# Mutations in a nanobody designed against RsfS

The target was the ribosomal silencing factor RsfS.

Target sequence: MSSKDIAIKLAEMLNDKKAEDIVVIDIAEKSSFADFLVVASGTSDRHIESLIDDVEVLAAKDGFTTKGVEGKNGTGWILIDLCDVIVNVFSREMRTKYNIEKVWADCEMTRVEE

Starting nanobody, numbered sequentially along the chain: QVQLVESGGGLVQPGGSLRLSCAASRSFSIAEIVGWYRQAPGKERESVASHIQGREAKYADSVKGRFTISRDNAKNTVYLQMNSLKPEDTAVYYCTTGNIVFLEKSWGQGTQVTVSS

Computed backbone of the complex, before any changes:
């Protein structure tokens, strides 16, 4: 399974779990260590925590290696490092504050519609 | 904002070794890429080595097999072991950090390495 297939599968699962504003960003040309960012927003701290759990379950089920999870519940940003794919789940507030899409505006982006 | 301070540079003969250190003012996150860049006189700054926790380090072709990046997380310190040094390695060496999710890096002040007979 390619890193693109992994990123899309994660984004589709996040959509099924009602995450908002889901985008997959192809960063391979500008990043030395990852191919894709998957970015999503949760609607509450509990929803964000549930989404992170679901990402970890899917990764384990499909044999992806989780290198680490960083961020504290309640901070509005949790990152999951799956090596070639980096998943980021934000609160709505922190999504706006960090504005990840602007950082990677020159990269190809795929939005996952609800 | 992280502060980075390099040390360990100096004058060394061709074939010699040096170990550079980079002390950070805080702990590194799992998402941080640490690295070393160098800038020789009249040249552009170039990446030498980079590393993110849990993965293999990456090196410029010109230093592969001679240089090793490592870190001591307990001391908030990144190292560059430089072996089999050549005159072409003469440069100011800079330590960097940056979160993998962002493009912006923090930089140290640099330490001079001179390889000369």
């Amino acid at each position: 399974m390619s890193s693109k297939d992994i990123a899309i599968k994660l984004a589709e699962m996040l959509n099924d779990k009602k995450a908002e504003d889901i985008v997959v960003i192809d960063i391979a040309e500008k990043s030395s260590f990852a191919d894709f960012l998957v970015v999503a927003s949760g609607t509450s701290d509990r929803h964000i925590e549930s989404l992170i759990d679901d990402v970890e379950v899917l990764a384990a089920k499909d044999g992806f290696t989780t290198k680490g999870v960083e961020g504290k519940n309640g901070t509005g940003w949790i990152l999951i490092d799956l090596c070639d794919v980096i998943v980021n789940v934000f609160s709505r507030e922190m999504r706006t504050k960090y504005n990840i899409e602007k950082v990677w505006a020159d990269c190809e982006m795929t939005r996952v519609e609800e | 904002q992280v502060q980075l301070v390099e040390s360990g540079g100096g004058l060394v003969q061709p074939g010699g070794s040096l170990r550079l250190s980079c002390a950070a003012s805080r702990s590194f996150s799992i998402a941080e890429i640490v690295g070393w860049y160098r800038q020789a006189p009249g040249k552009e700054r170039e990446s030498v080595a980079s590393h993110i926790q849990g993965r293999e380090a990456k090196y410029a072709d010109s230093v592969k097999g001679r240089f090793t990046i490592s870190r001591d997380n307990a001391k908030n310190t990144v190292y560059l072991q430089m072996n089999s040094l050549k005159p072409e390695d003469t440069a100011v060496y800079y330590c960097t950090t940056g979160n993998i999710v962002f493009l912006e890096k923090s930089w140290g002040q640099g330490t001079q390495v001179t390889v000369s007979s």

All structures and effects on binding described here were computed by a predictive model, and none was measured in a laboratory.

## Phe102Tyr

The first candidate carried Phe102Tyr in CDR3 and was predicted to diminish binding greatly relative to the starting design, which served as the initial reference. Phe102 had rested against target Trp77, Tyr98, Ile100 and Val103. The mutant could not be placed reliably, so no new contacts explained the result, although a hydroxyl may be costly to bury among such nonpolar side chains.

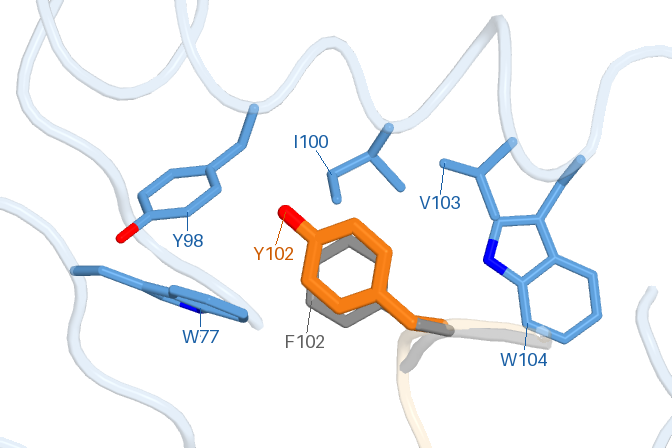
Phe102Tyr is shown with target Trp77, Tyr98, Ile100 and Val103, with the old side chain gray, the new one orange and target residues blue. Each close-up shows one of several predicted models, with close polar atoms joined by dashes; the text counts only contacts that most of the models share.

## Phe102Leu

Phe102Leu, at the same position, was expected to help binding, and this candidate became the reference. Leucine retained target Trp77 and Tyr98 while giving up target Ile100 and Val103, and the binder's neighbouring Val101 gained contact with target Leu37 and Asn88. A smaller hydrophobic side chain may have let the adjacent part of the loop settle more closely against the target's strands.

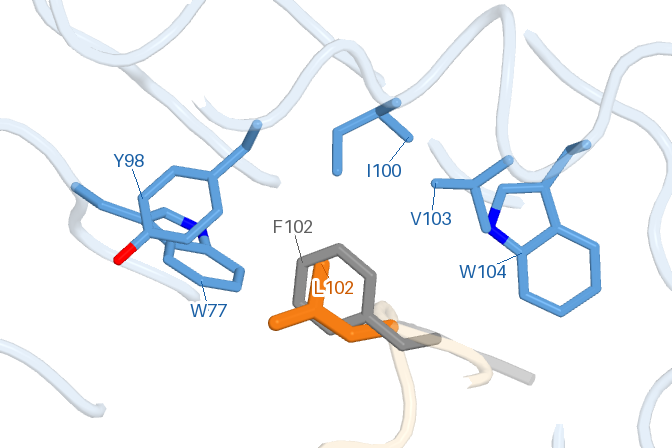
Phe102Leu is shown with target Trp77, Tyr98, Ile100 and Val103.

## Ile100Lys

The CDR3 mutation Ile100Lys was expected to hurt binding and was not kept. The isoleucine had touched target Ile86, whereas lysine lay against target Phe33 and formed a salt bridge with Asp81. Meanwhile, binder Ser50 and Arg55 lost their packing against Phe33, and binder Ala31 left target Leu79. The new charge pair apparently did not repay the lost nonpolar contact.

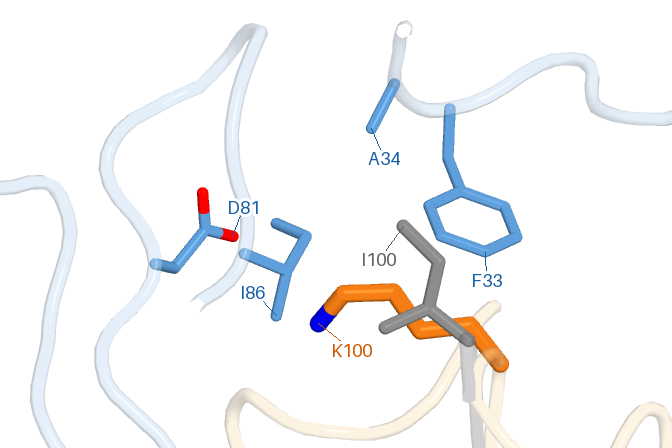
Binder Ile100Lys is shown with target Phe33, Ala34, Asp81 and Ile86.

## Glu56Ile and Leu102Ile

Combining Glu56Ile in CDR2 with Leu102Ile was predicted to diminish binding sharply, leaving the reference unchanged. Glu56 had only grazed target Phe33, and its replacement found no lasting partner. Ile102 kept target Trp77 and Tyr98 and added target Ile100, but binder Ser50 and Lys58 lost their packing against target Phe33 and Ser32, respectively. Either a disturbed CDR2 or branching near the backbone at position 102 could have been responsible.

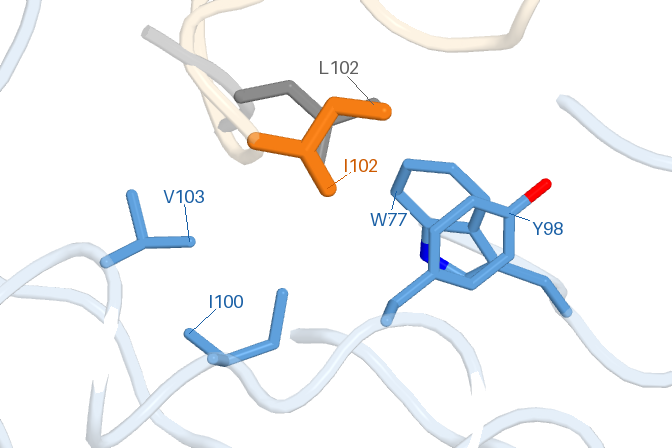
Leu102Ile is shown with target Trp77, Tyr98, Ile100 and Val103.

## Leu103Tyr

Leu103Tyr in CDR3 was expected to hurt binding and was set aside. Leucine had lain against both Val103 and Trp104 in a target helix. Tyrosine kept Trp104 and reached target Lys30 but lost Val103, suggesting that its long, rigid ring fitted this helical surface less well.

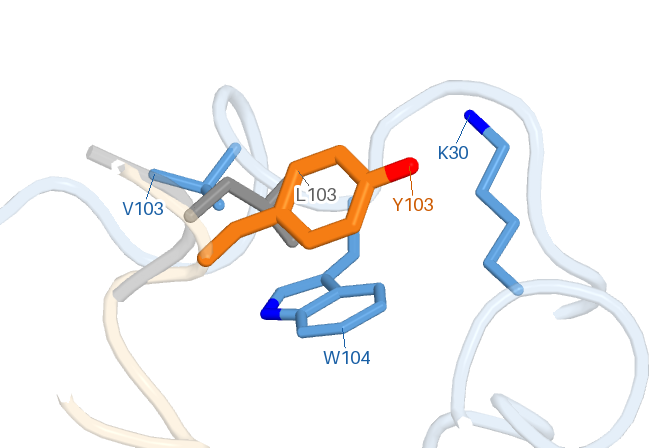
Leu103Tyr is shown with target Lys30, Val103 and Trp104.

## Gln53Arg and Leu102Phe

The candidate pairing Gln53Arg in CDR2 with Leu102Phe was predicted to diminish binding greatly, and neither mutation was retained. Binder position 53 had no persistent target contact before or after. The restored phenylalanine added target Ile100 to Trp77 and Tyr98, while binder Val101 lost target Leu37 and binder Gly54 lost its backbone hydrogen bond to target Lys67. This agreed with the earlier preference for leucine, although the arginine may also have contributed.

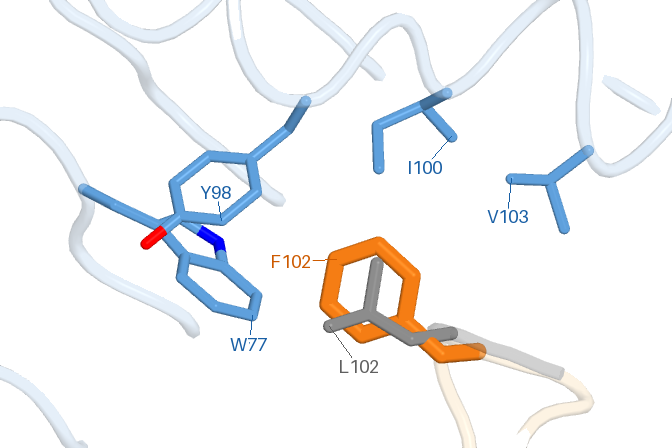
Leu102Phe is shown with target Trp77, Tyr98, Ile100 and Val103.

## Ile33Val and Val101Leu

Together, Ile33Val in CDR1 and Val101Leu in CDR3 were expected to hurt binding severely, so the reference stood. Binder Ile33 had contacted target Phe33, while Val101 had sat among target Leu37, Trp77, Asn88 and Ile100, with its backbone hydrogen-bonded to Trp104. The candidate yielded no dependable binding arrangement. Both mutations preserved hydrophobic character, which pointed to size or shape, but neither could be singled out.

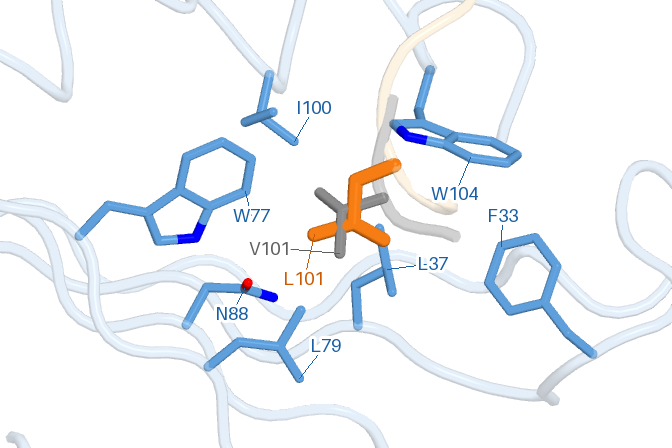
Val101Leu is shown with target Leu37, Trp77, Asn88, Ile100 and Trp104.

## Gly54Ser and Leu103Ile

Gly54Ser in CDR2, made with Leu103Ile, was predicted to diminish binding substantially, and the pair was discarded. Serine still touched target Lys67 but lacked the backbone hydrogen bond that glycine had made to it. Ile103 held target Val103 and lost Trp104. Reduced backbone freedom in CDR2 and poorer reach toward the tryptophan were both plausible causes.

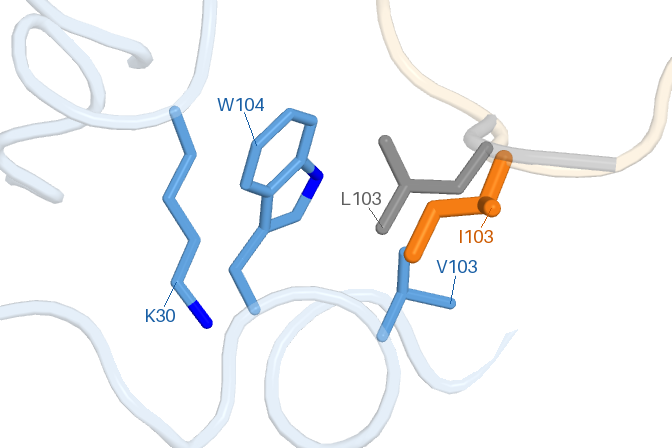
Leu103Ile is shown with target Lys30, Val103 and Trp104.

## Val101Ile

Val101Ile was predicted to boost binding and joined Phe102Leu in the reference. The residue kept its contact with target Trp77 and its backbone hydrogen bond to Trp104, but exchanged target Leu37, Asn88 and Ile100 for Leu79 and Ile86. The extra carbon may have fitted the nonpolar face of these strands better.

CDR1 also adjusted. Binder Ile30 moved from target Gly68 and Val69 to Trp77, and the backbone hydrogen bond to target Glu70 passed from Ile30 to its neighbour Ala31.

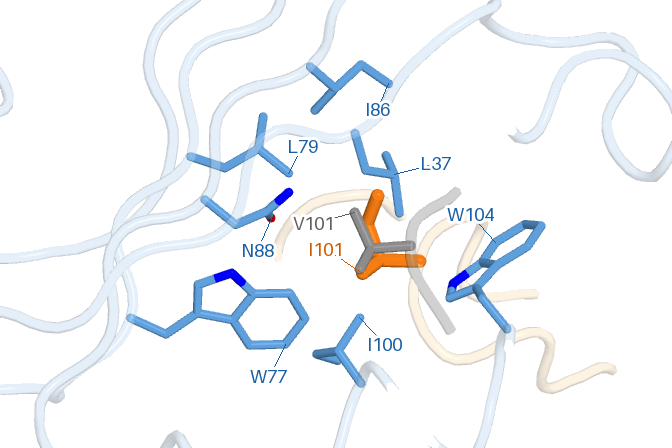
Val101Ile is shown with target Leu37, Trp77, Leu79, Ile86, Asn88 and Trp104.

## Arg55Met

In CDR2, Arg55Met was expected to hurt binding greatly and was not adopted. Arginine had formed a salt bridge with target Asp81 and hydrogen bonds to the backbone of target Phe33 and Cys83. No trustworthy placement emerged for the mutant. Methionine is long and flexible but has neither the charge nor the side-chain donors of arginine, so the mutation probably removed a polar anchor.

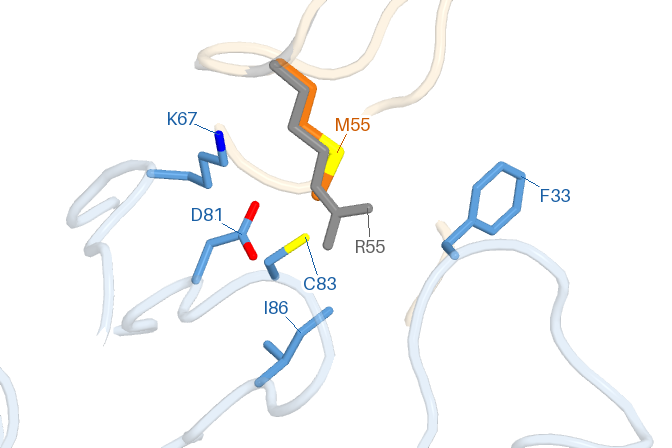
Arg55Met is laid onto the earlier design's pose beside target Phe33, Asp81 and Cys83.

## Ile30Thr

The CDR1 mutation Ile30Thr was predicted to diminish binding markedly, and isoleucine was retained. Packing against target Glu70 and Trp77 gave way to backbone and side-chain hydrogen bonds with Glu70. Binder Ala31 lost its own bond to Glu70, and binder Ile33 left target Phe33, although binder Lys58 and Ile101 gained contacts. The new hydrogen bonds, which must compete with water, seemed a poor exchange for hydrophobic packing.

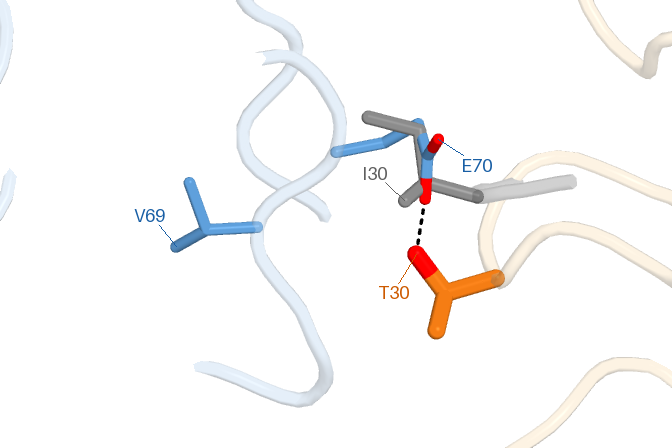
Ile30Thr is shown with target Val69 and Glu70, with the old binder laid onto the new pose.

## Ile33Val and Leu102Phe

A candidate bearing Ile33Val and Leu102Phe was expected to hurt binding badly and did not replace the reference. Val33 still met target Phe33, and Phe102 added target Val103 to Trp77 and Tyr98. Elsewhere, binder Ile30 shifted from Trp77 toward target Gly68, and binder Ile100 lost Phe33. Phenylalanine again touched more of the target than leucine without a predicted benefit, though its effect could not be separated from that of the valine.

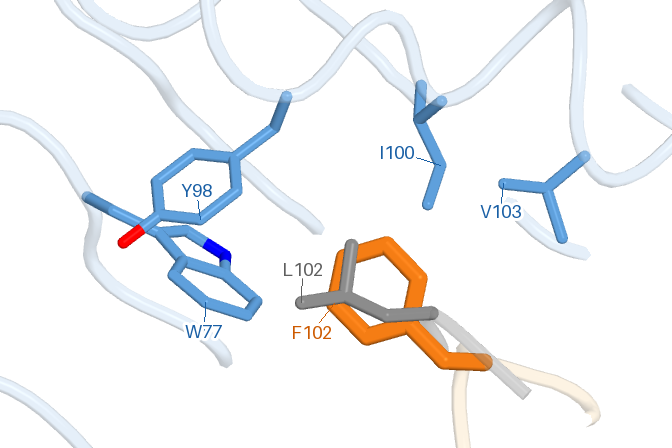
Leu102Phe is shown beside target Trp77, Tyr98, Ile100 and Val103.

## Ile101Gln

Ile101Gln was predicted to diminish binding strongly and was dropped. Glutamine preserved the backbone bond to target Trp104 and added a hydrogen bond to Asn88, but left target Trp77, Leu79 and Ile86 for Phe33, Leu37 and Ile100. Binder Ile30 also lost Trp77, and binder Ala31 lost its bond to target Glu70. Stripping water from an amide in this largely nonpolar site probably cost more than the new bond returned.

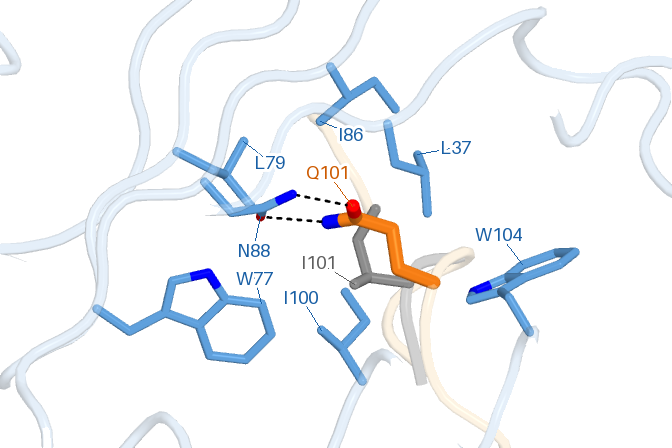
Ile101Gln is shown with target Leu37, Trp77, Leu79, Ile86 and Asn88.

## Ile33Pro and Ile101Thr

Ile33Pro with Ile101Thr was expected to hurt binding, so neither was carried forward. Proline maintained contact with target Phe33. Threonine kept target Trp77 and the backbone bond to Trp104, touched target Ile100 and hydrogen-bonded to Asn88, but lost Leu79 and Ile86. As with glutamine, a bond to Asn88 accompanied a poorer prediction, although proline's constraint on the CDR1 backbone could also have mattered.

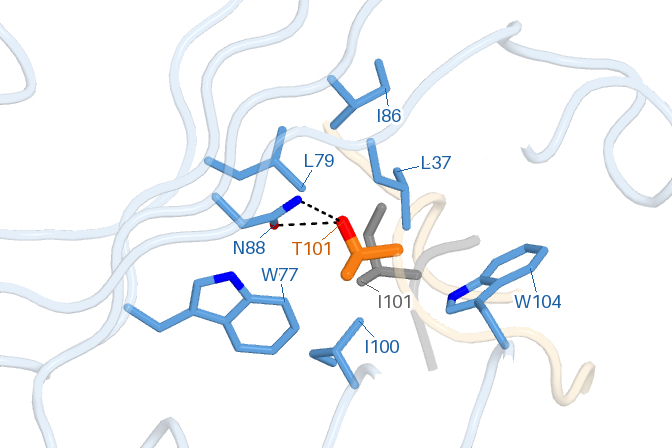
Ile101Thr is shown with target Trp77, Leu79, Ile86, Asn88 and Trp104.

## Ala31Val

Ala31Val in CDR1 was predicted to diminish binding greatly, and the reference kept alanine. Valine reached target Leu79 but lost the backbone hydrogen bond to Glu70. At the same time, binder Ile101 lost Leu79, and binder Ile30 slid from target Trp77 to Gly68 and Val69. The larger side chain appeared to crowd out better-placed neighbours, a cost that a new bond from binder Ser29 to Glu70 did not offset.

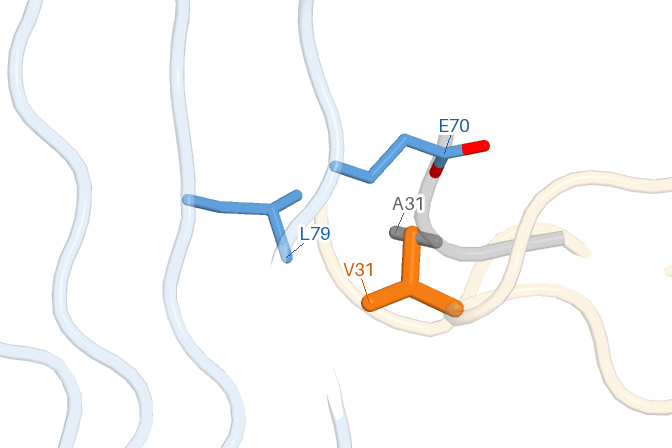
Ala31Val is shown with target Glu70 and Leu79.

## Ile101Leu and Leu103Lys

The paired CDR3 mutations Ile101Leu and Leu103Lys were expected to help binding, and this candidate became the reference. Leu101 kept target Trp77 and the backbone bond to Trp104, while trading Leu79 and Ile86 for target Phe33 and Leu37. Binder Ile30 took up Leu79, and binder Ile33 and Ile52 withdrew from Phe33. Lys103 preserved the contacts with target Val103 and Trp104, presumably through its hydrocarbon stem.

The gain could not be assigned to either mutation. Leucine at position 101 had fared very poorly alongside Ile33Val, so its value may have depended on the surrounding sequence.

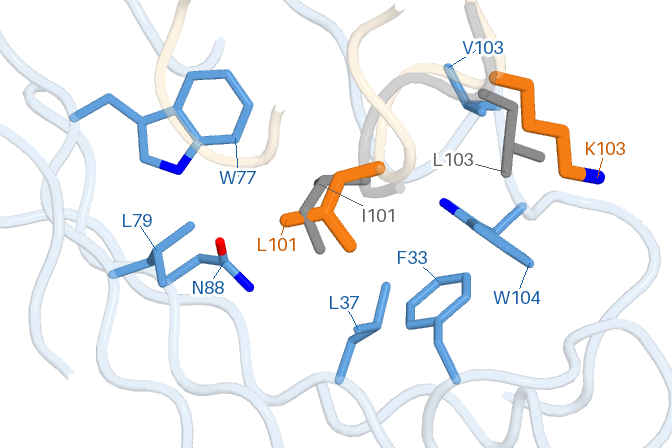
Ile101Leu and Leu103Lys are shown with target Phe33, Leu37, Trp77, Val103 and Trp104.

## Val101Leu, Phe102Leu and Leu103Lys together

This last candidate was the best overall. It differed from the start by Val101Leu, Phe102Leu and Leu103Lys, and was predicted to bind far better, with a confidently modelled interface.

Final sequence: QVQLVESGGGLVQPGGSLRLSCAASRSFSIAEIVGWYRQAPGKERESVASHIQGREAKYADSVKGRFTISRDNAKNTVYLQMNSLKPEDTAVYYCTTGNILLKEKSWGQGTQVTVSS

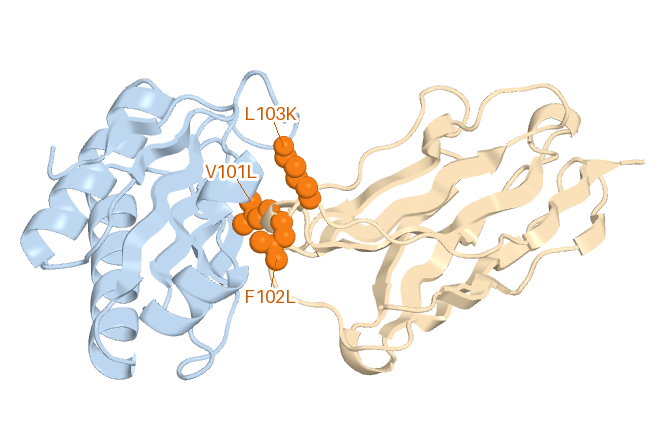
The final complex is shown with the target pale blue, the binder pale orange and side chains that differ from the start as orange spheres.

The predictions favored a binder that covered the target's hydrophobic strands and nearby helical residues with aliphatic side chains from CDR3. Position 101 did best as isoleucine, or as leucine when paired with Lys103, contacting target Trp77 while its backbone bonded to Trp104. Position 102 did best as leucine against target Trp77 and Tyr98. At position 103, the favored residues, leucine and lysine, spanned both target Val103 and Trp104, and at position 100 isoleucine was preferred to lysine.

Around this core, the predictions favored hydrophobic Ile30, a small Ala31 with its backbone bonded to target Glu70, and Arg55 to engage target Asp81 and the nearby backbone. They disfavored aromatic rings at binder positions 102 and 103, added bulk at 31, removal of the arginine, and polar replacements at 30, 100 or 101, even when these gained a hydrogen bond or salt bridge.